A nanobody against ribosomal protein mL53

The starting design was a 123-residue nanobody modelled against the beta strands of its target, large ribosomal subunit protein mL53 from Lipomycetaceae. All structures and binding effects here were computed, and none was tested experimentally.

Target sequence: MMTKYFTSAIVRFDPLSQRKTARIFLARIPPTTRNLIKIRTEFLGKSSTDKPLISVTFRDGKTIDIDPSKESIGDVIERLDRHSRALHLQEQMNS

Starting nanobody: EVQLLESGGGEVQPGGSLRLSCAASGFTLDRYTLSWYRQAPGKQREWVSVIHYLGLTSYAESVKGRFTISRDNAKNTLYLQMSSLRAEDTAVYYCVRQEVEILSSGRPPNTYWGQGTLVTVKP

Residues are numbered sequentially along each chain, without an antibody scheme. In the binder's CDR2 loop, H52, L54 and L56 gathered around target I10, while framework W47 rested on the target's D60–G61 loop. In CDR3, E101 paired its backbone with target D65, and L103 lay against target I66 and a neighbouring helix.

The first candidate carried T33Y in CDR1, and its predicted affinity fell. Threonine had only grazed target S55, T63 and D65, and with tyrosine the binder could not be placed reliably. The ring may have been too large for that space.

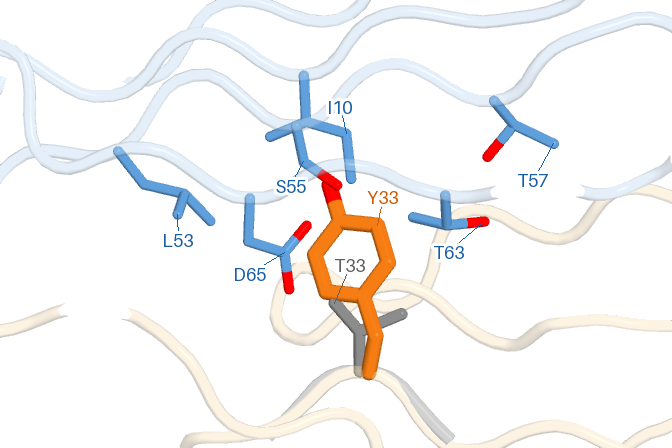
T33Y laid onto the earlier pose near target S55, T63 and D65, with the old side chain gray, the new one orange and target residues blue. Here and below, any dashes link polar atoms that lie close in one sampled model; the discussion ignores those that don't recur across predictions.

The CDR3 swap E101N was predicted to hinder binding. Glutamate had formed a salt bridge with target R79, which the shorter, neutral asparagine cannot make. That may explain why no dependable pose emerged.

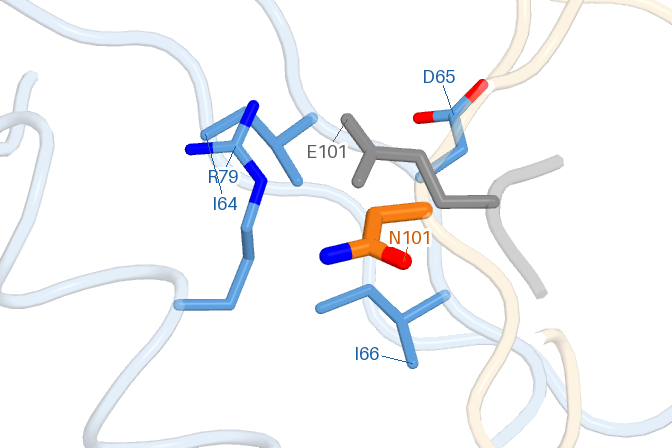
E101N laid onto the earlier pose, beside target D65 and R79.

With L54Y in CDR2 and L103N in CDR3, the binder was expected to bind less tightly. L54 had rested on target I10 and E42, and L103 on I66, E71, D75, V76 and R79. The new arrangement was uncertain, and either added bulk or lost hydrophobic surface could have been responsible.

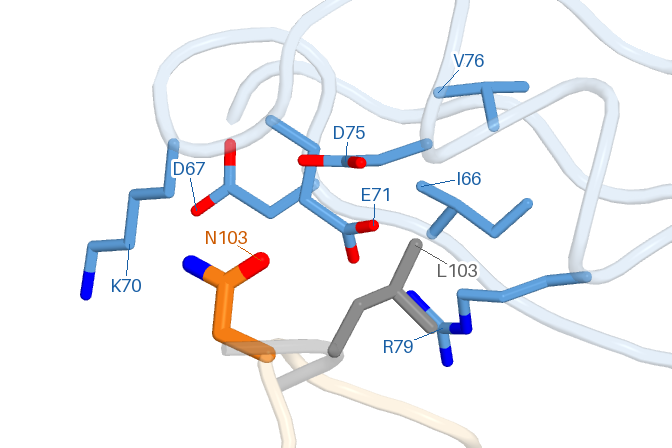
L103N among target I66, E71, D75, V76 and R79.

Introduced into the best design so far, H52Y in CDR2 produced a computed loss in binding. Histidine had hydrogen-bonded to target S8 and S55 while touching I10. The variant found no convincing pose, perhaps because the longer tyrosine could not reproduce that geometry.

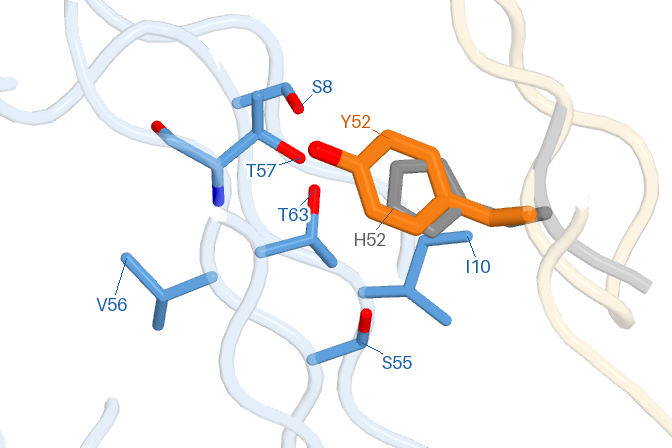
H52Y laid onto the earlier pose, near target S8, I10 and S55.

Carrying E101G, the binder formed a weaker modelled interaction than the best design so far. Its placement was unresolved. Glycine could in principle keep the backbone bond to target D65, but it offers R79 no side chain and probably loosened the loop.

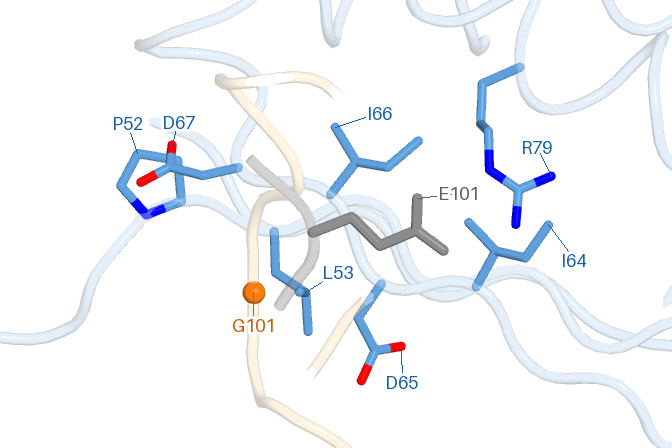
E101G laid onto the earlier pose, near target I64, D65 and R79.

Predicted affinity declined with S58L in CDR2. Serine had only brushed target S8 and K38, yet leucine left the binder without a clear pose. A lightly touching position may still have had little tolerance for bulk.

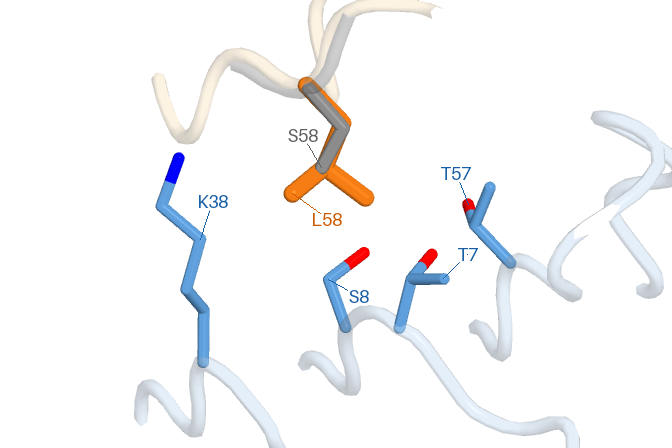
S58L laid onto the earlier pose, near target T7, S8 and K38.

Together, L56R in CDR2 and V100N in CDR3 were predicted to hinder binding. L56 had lain against target I10, K38 and R40, and V100 against D65, I66 and D67. No trustworthy pose resulted. Arginine beside two basic residues could have been repelled, but the swaps were not tested separately.

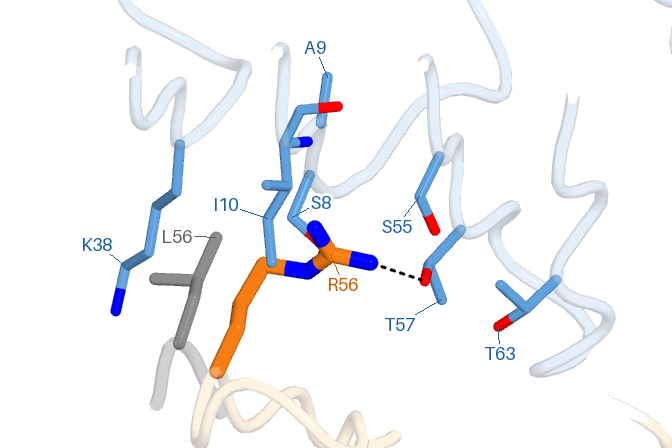
L56R near target S8, I10 and K38.

With V100M, the binder was expected to bind about as tightly as before. Methionine covered the same target residues as valine, D65, I66 and D67, so its extra length apparently added little. The swap was not kept.

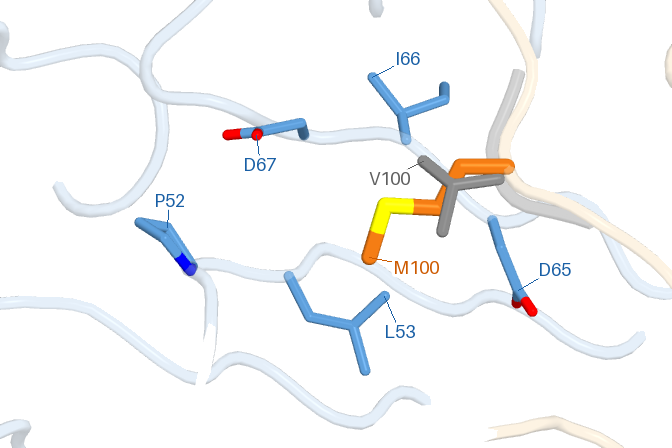
V100M beside target D65, I66 and D67.

Putting E101H into the best design so far brought a predicted loss in binding. Like asparagine and glycine, histidine gave no reliable pose. All three lack a negative charge, which suggested that the salt bridge to target R79 mattered.

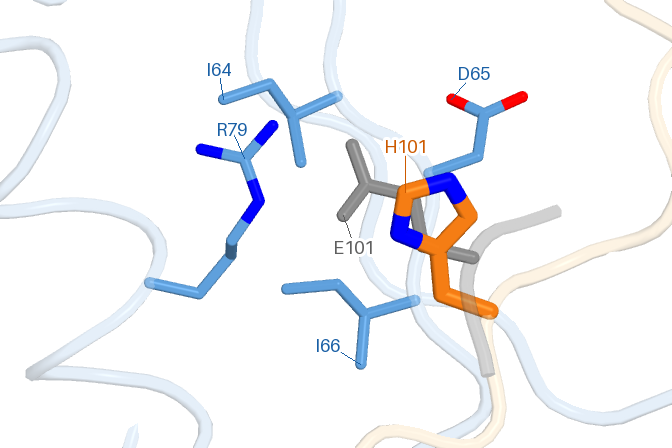
E101H near target I64, D65, I66 and R79.

Carrying V50L and Y53E in CDR2, the next candidate formed a weaker computed interaction. V50 had skimmed target T57 and T63, while Y53 had touched L53 and hydrogen-bonded to R12. With the new pose undetermined, crowding by leucine and loss of the aromatic ring both remained possible causes. The starting design still stood.

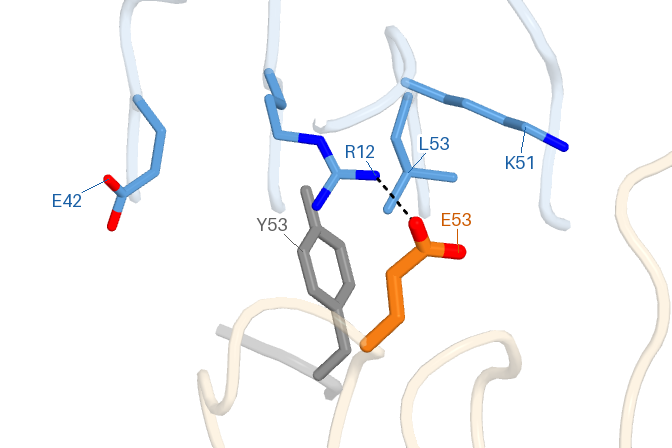
Y53E near target R12, E42, K51 and L53.

Predicted affinity rose sharply with G106S in CDR3. Neither glycine nor serine held a steady target contact, but the whole binder shifted. In its framework, Y37 gained a hydrogen bond to the backbone of target D60, Q44 gained one to N94, and W47 settled against T7. Meanwhile binder H52 lost its bond to target S8, and Y53 its packing against R12 and L53. Serine may have narrowed the shapes available to the loop, although no direct contact explained the gain. The swap was carried forward.

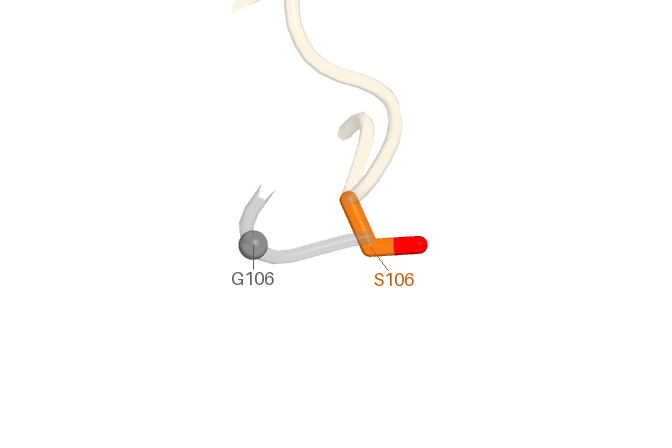
G106S with the old binder laid onto the new pose and no target residue close enough to draw.

In this new background, S104F in CDR3 was predicted to hinder binding severely. Serine had just reached target E71, and with phenylalanine no credible pose was found. So slight a contact explained little, though the ring might have crowded the target or disturbed the loop.

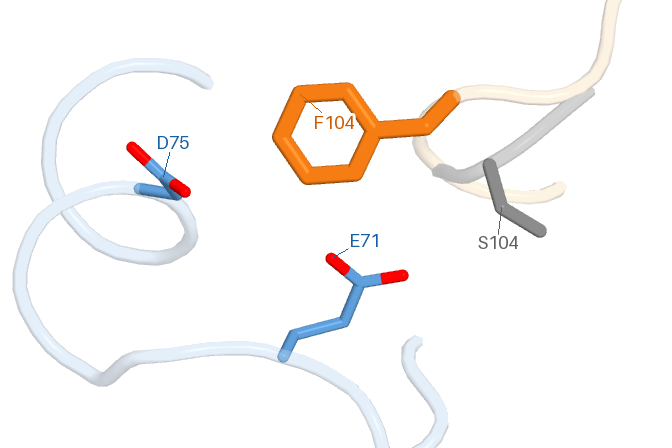
S104F near target E71 and D75.

With S58W, the binder was expected to bind far less tightly. Serine had lightly touched target T7 and S8, whereas tryptophan leaned on K38. Some contacts appeared elsewhere, including binder Q98 with the backbone of target T63, but binder Q44 and Y53 lost hydrogen bonds to N94 and D65, and W47 left T7. As with leucine, bulk here seemed to unsettle the wider interface.

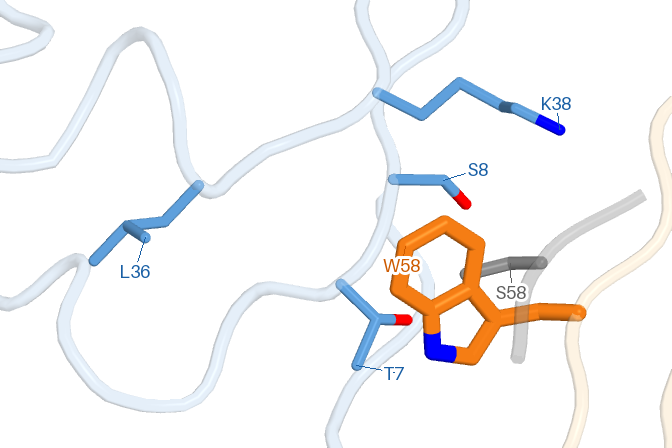
S58W near target T7, S8, L36 and K38.

Added to the best design so far, T33N produced a large computed gain in binding. Where threonine had merely grazed target T63, asparagine hydrogen-bonded to it. Binder E101 also gained packing against target K62, while H52 and Q98 lost theirs against S55 and G61. A compact amide apparently supplied polar reach without the bulk of tyrosine, though tyrosine had been tried before the pose shifted. T33N was kept alongside G106S.

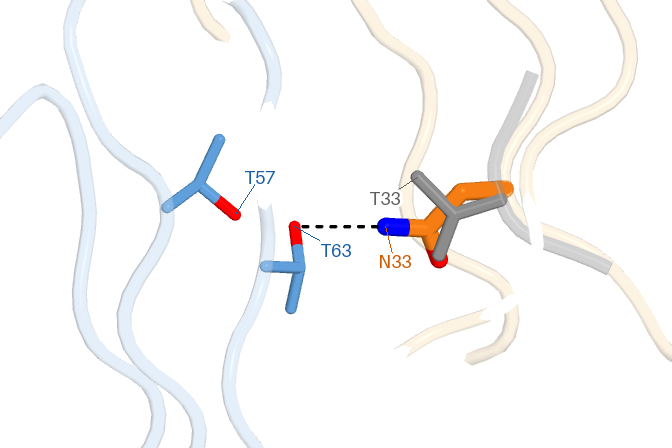
T33N beside target T57 and T63.

Carrying L54G and L56F in CDR2, the binder formed a much weaker modelled interaction. Glycine gave up leucine's packing against target I10 and its backbone bond to R40. Phenylalanine retained target I10, K38 and R40 and added S8, but binder T57 lost a hydrogen bond to K38. Uncovering I10 was a plausible cost, although neither swap was isolated.

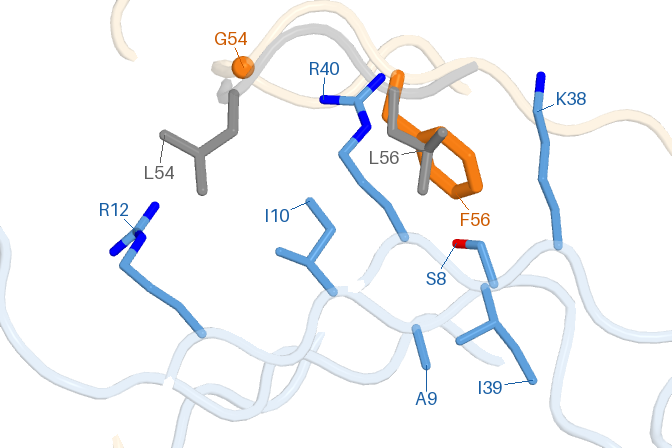
L54G and L56F near target S8, I10, K38 and R40.

Predicted affinity dropped steeply with T57E in CDR2 and P109E in CDR3. Position 57 kept its backbone bond to target K38 but lost the side-chain one, and no salt bridge replaced it. Position 109 lost its faint contact with target K62, and removing proline may also have relaxed the loop. Placing acids near lysines had not been enough to pair them.

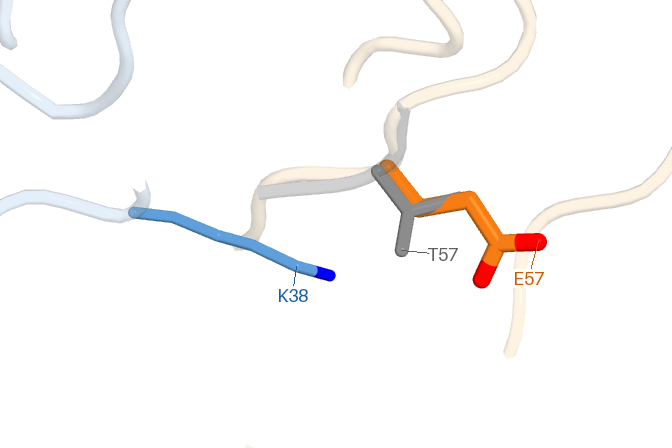
T57E beside target K38.

The CDR3 pair Q98R and E99D was predicted to help binding. Glutamine had scarcely reached target G61. Arginine formed a salt bridge with D60, hydrogen-bonded to its backbone and lay along G61 and K62, despite that lysine's like charge. Position 99 had no steady contact before or after. The contacts pointed toward arginine, but an indirect contribution from aspartate could not be excluded. Both were kept.

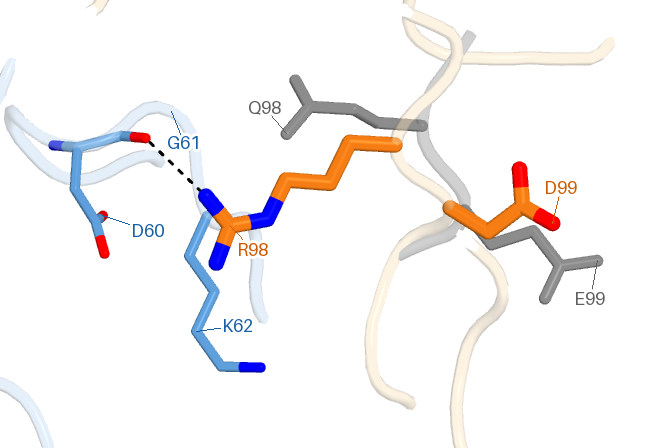
Q98R and E99D with target D60, G61 and K62.

With L54V and L103V, the binder was expected to bind far less tightly. V54 still touched target I10 but lost the backbone bond to R40. V103 kept its backbone pairing with target D65 and its packing against I66 and R79, but no longer reached E71. Binder Y53 also let go of D65. The shorter, beta-branched valine probably fitted less well at one or both sites, and the leucines stayed.

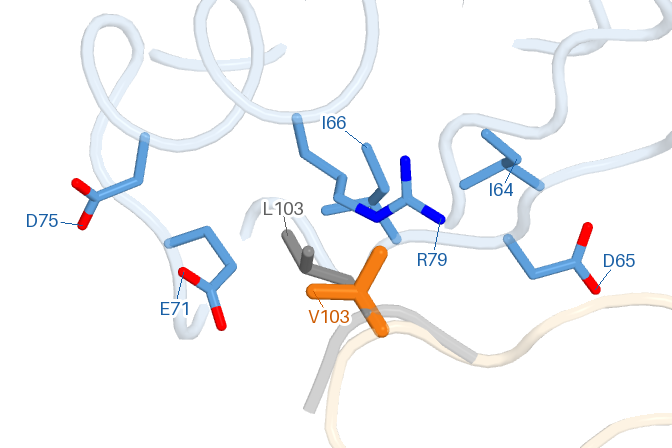
L103V near target D65, I66, E71 and R79.

The best design overall combined T33N, Q98R, E99D and G106S. It had a confidently modelled interface and was predicted to bind far better than the start.

Final nanobody: EVQLLESGGGEVQPGGSLRLSCAASGFTLDRYNLSWYRQAPGKQREWVSVIHYLGLTSYAESVKGRFTISRDNAKNTLYLQMSSLRAEDTAVYYCVRRDVEILSSSRPPNTYWGQGTLVTVKP

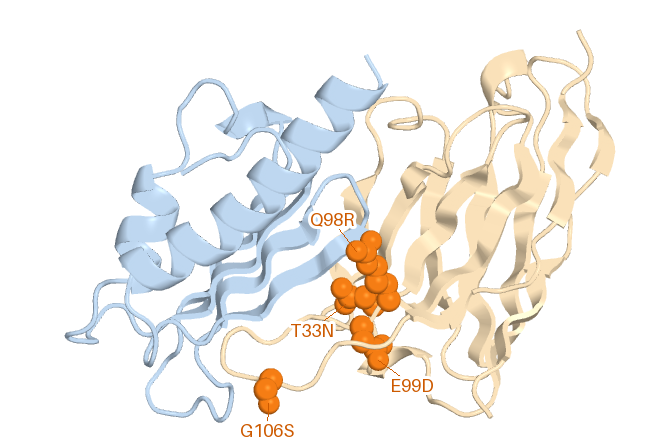
The final complex, with the target pale blue, the binder pale orange and side chains that differ from the start as orange spheres.

The predictions favored a binder whose CDR3 ran along the target strand bearing T63 and D65, pairing with it through the backbones of E101 and L103. They favored matched charges beside that strand: glutamate at binder position 101 for target K62 and R79, and arginine at 98, tested only with D99, for target D60. Asparagine at 33 suited target T63, valine or methionine served at 100 in the starting pose, and serine at 106 was preferred without any steady contact of its own.

They also favored leucines at binder positions 54 and 56 over target I10 and at 103 against I66, though these were only changed in paired swaps. Binder H52, Y53 and T57 supplied hydrogen bonds to target S55, D65 and K38, while framework Y37 and W47 held the D60 loop and Q44 reached N94. The changes to avoid, by these predictions, were bulky side chains at 33, 58 and 104, tyrosine at 52, loss of the charge at 101, shortened leucines, and glutamates added together at 57 and 109.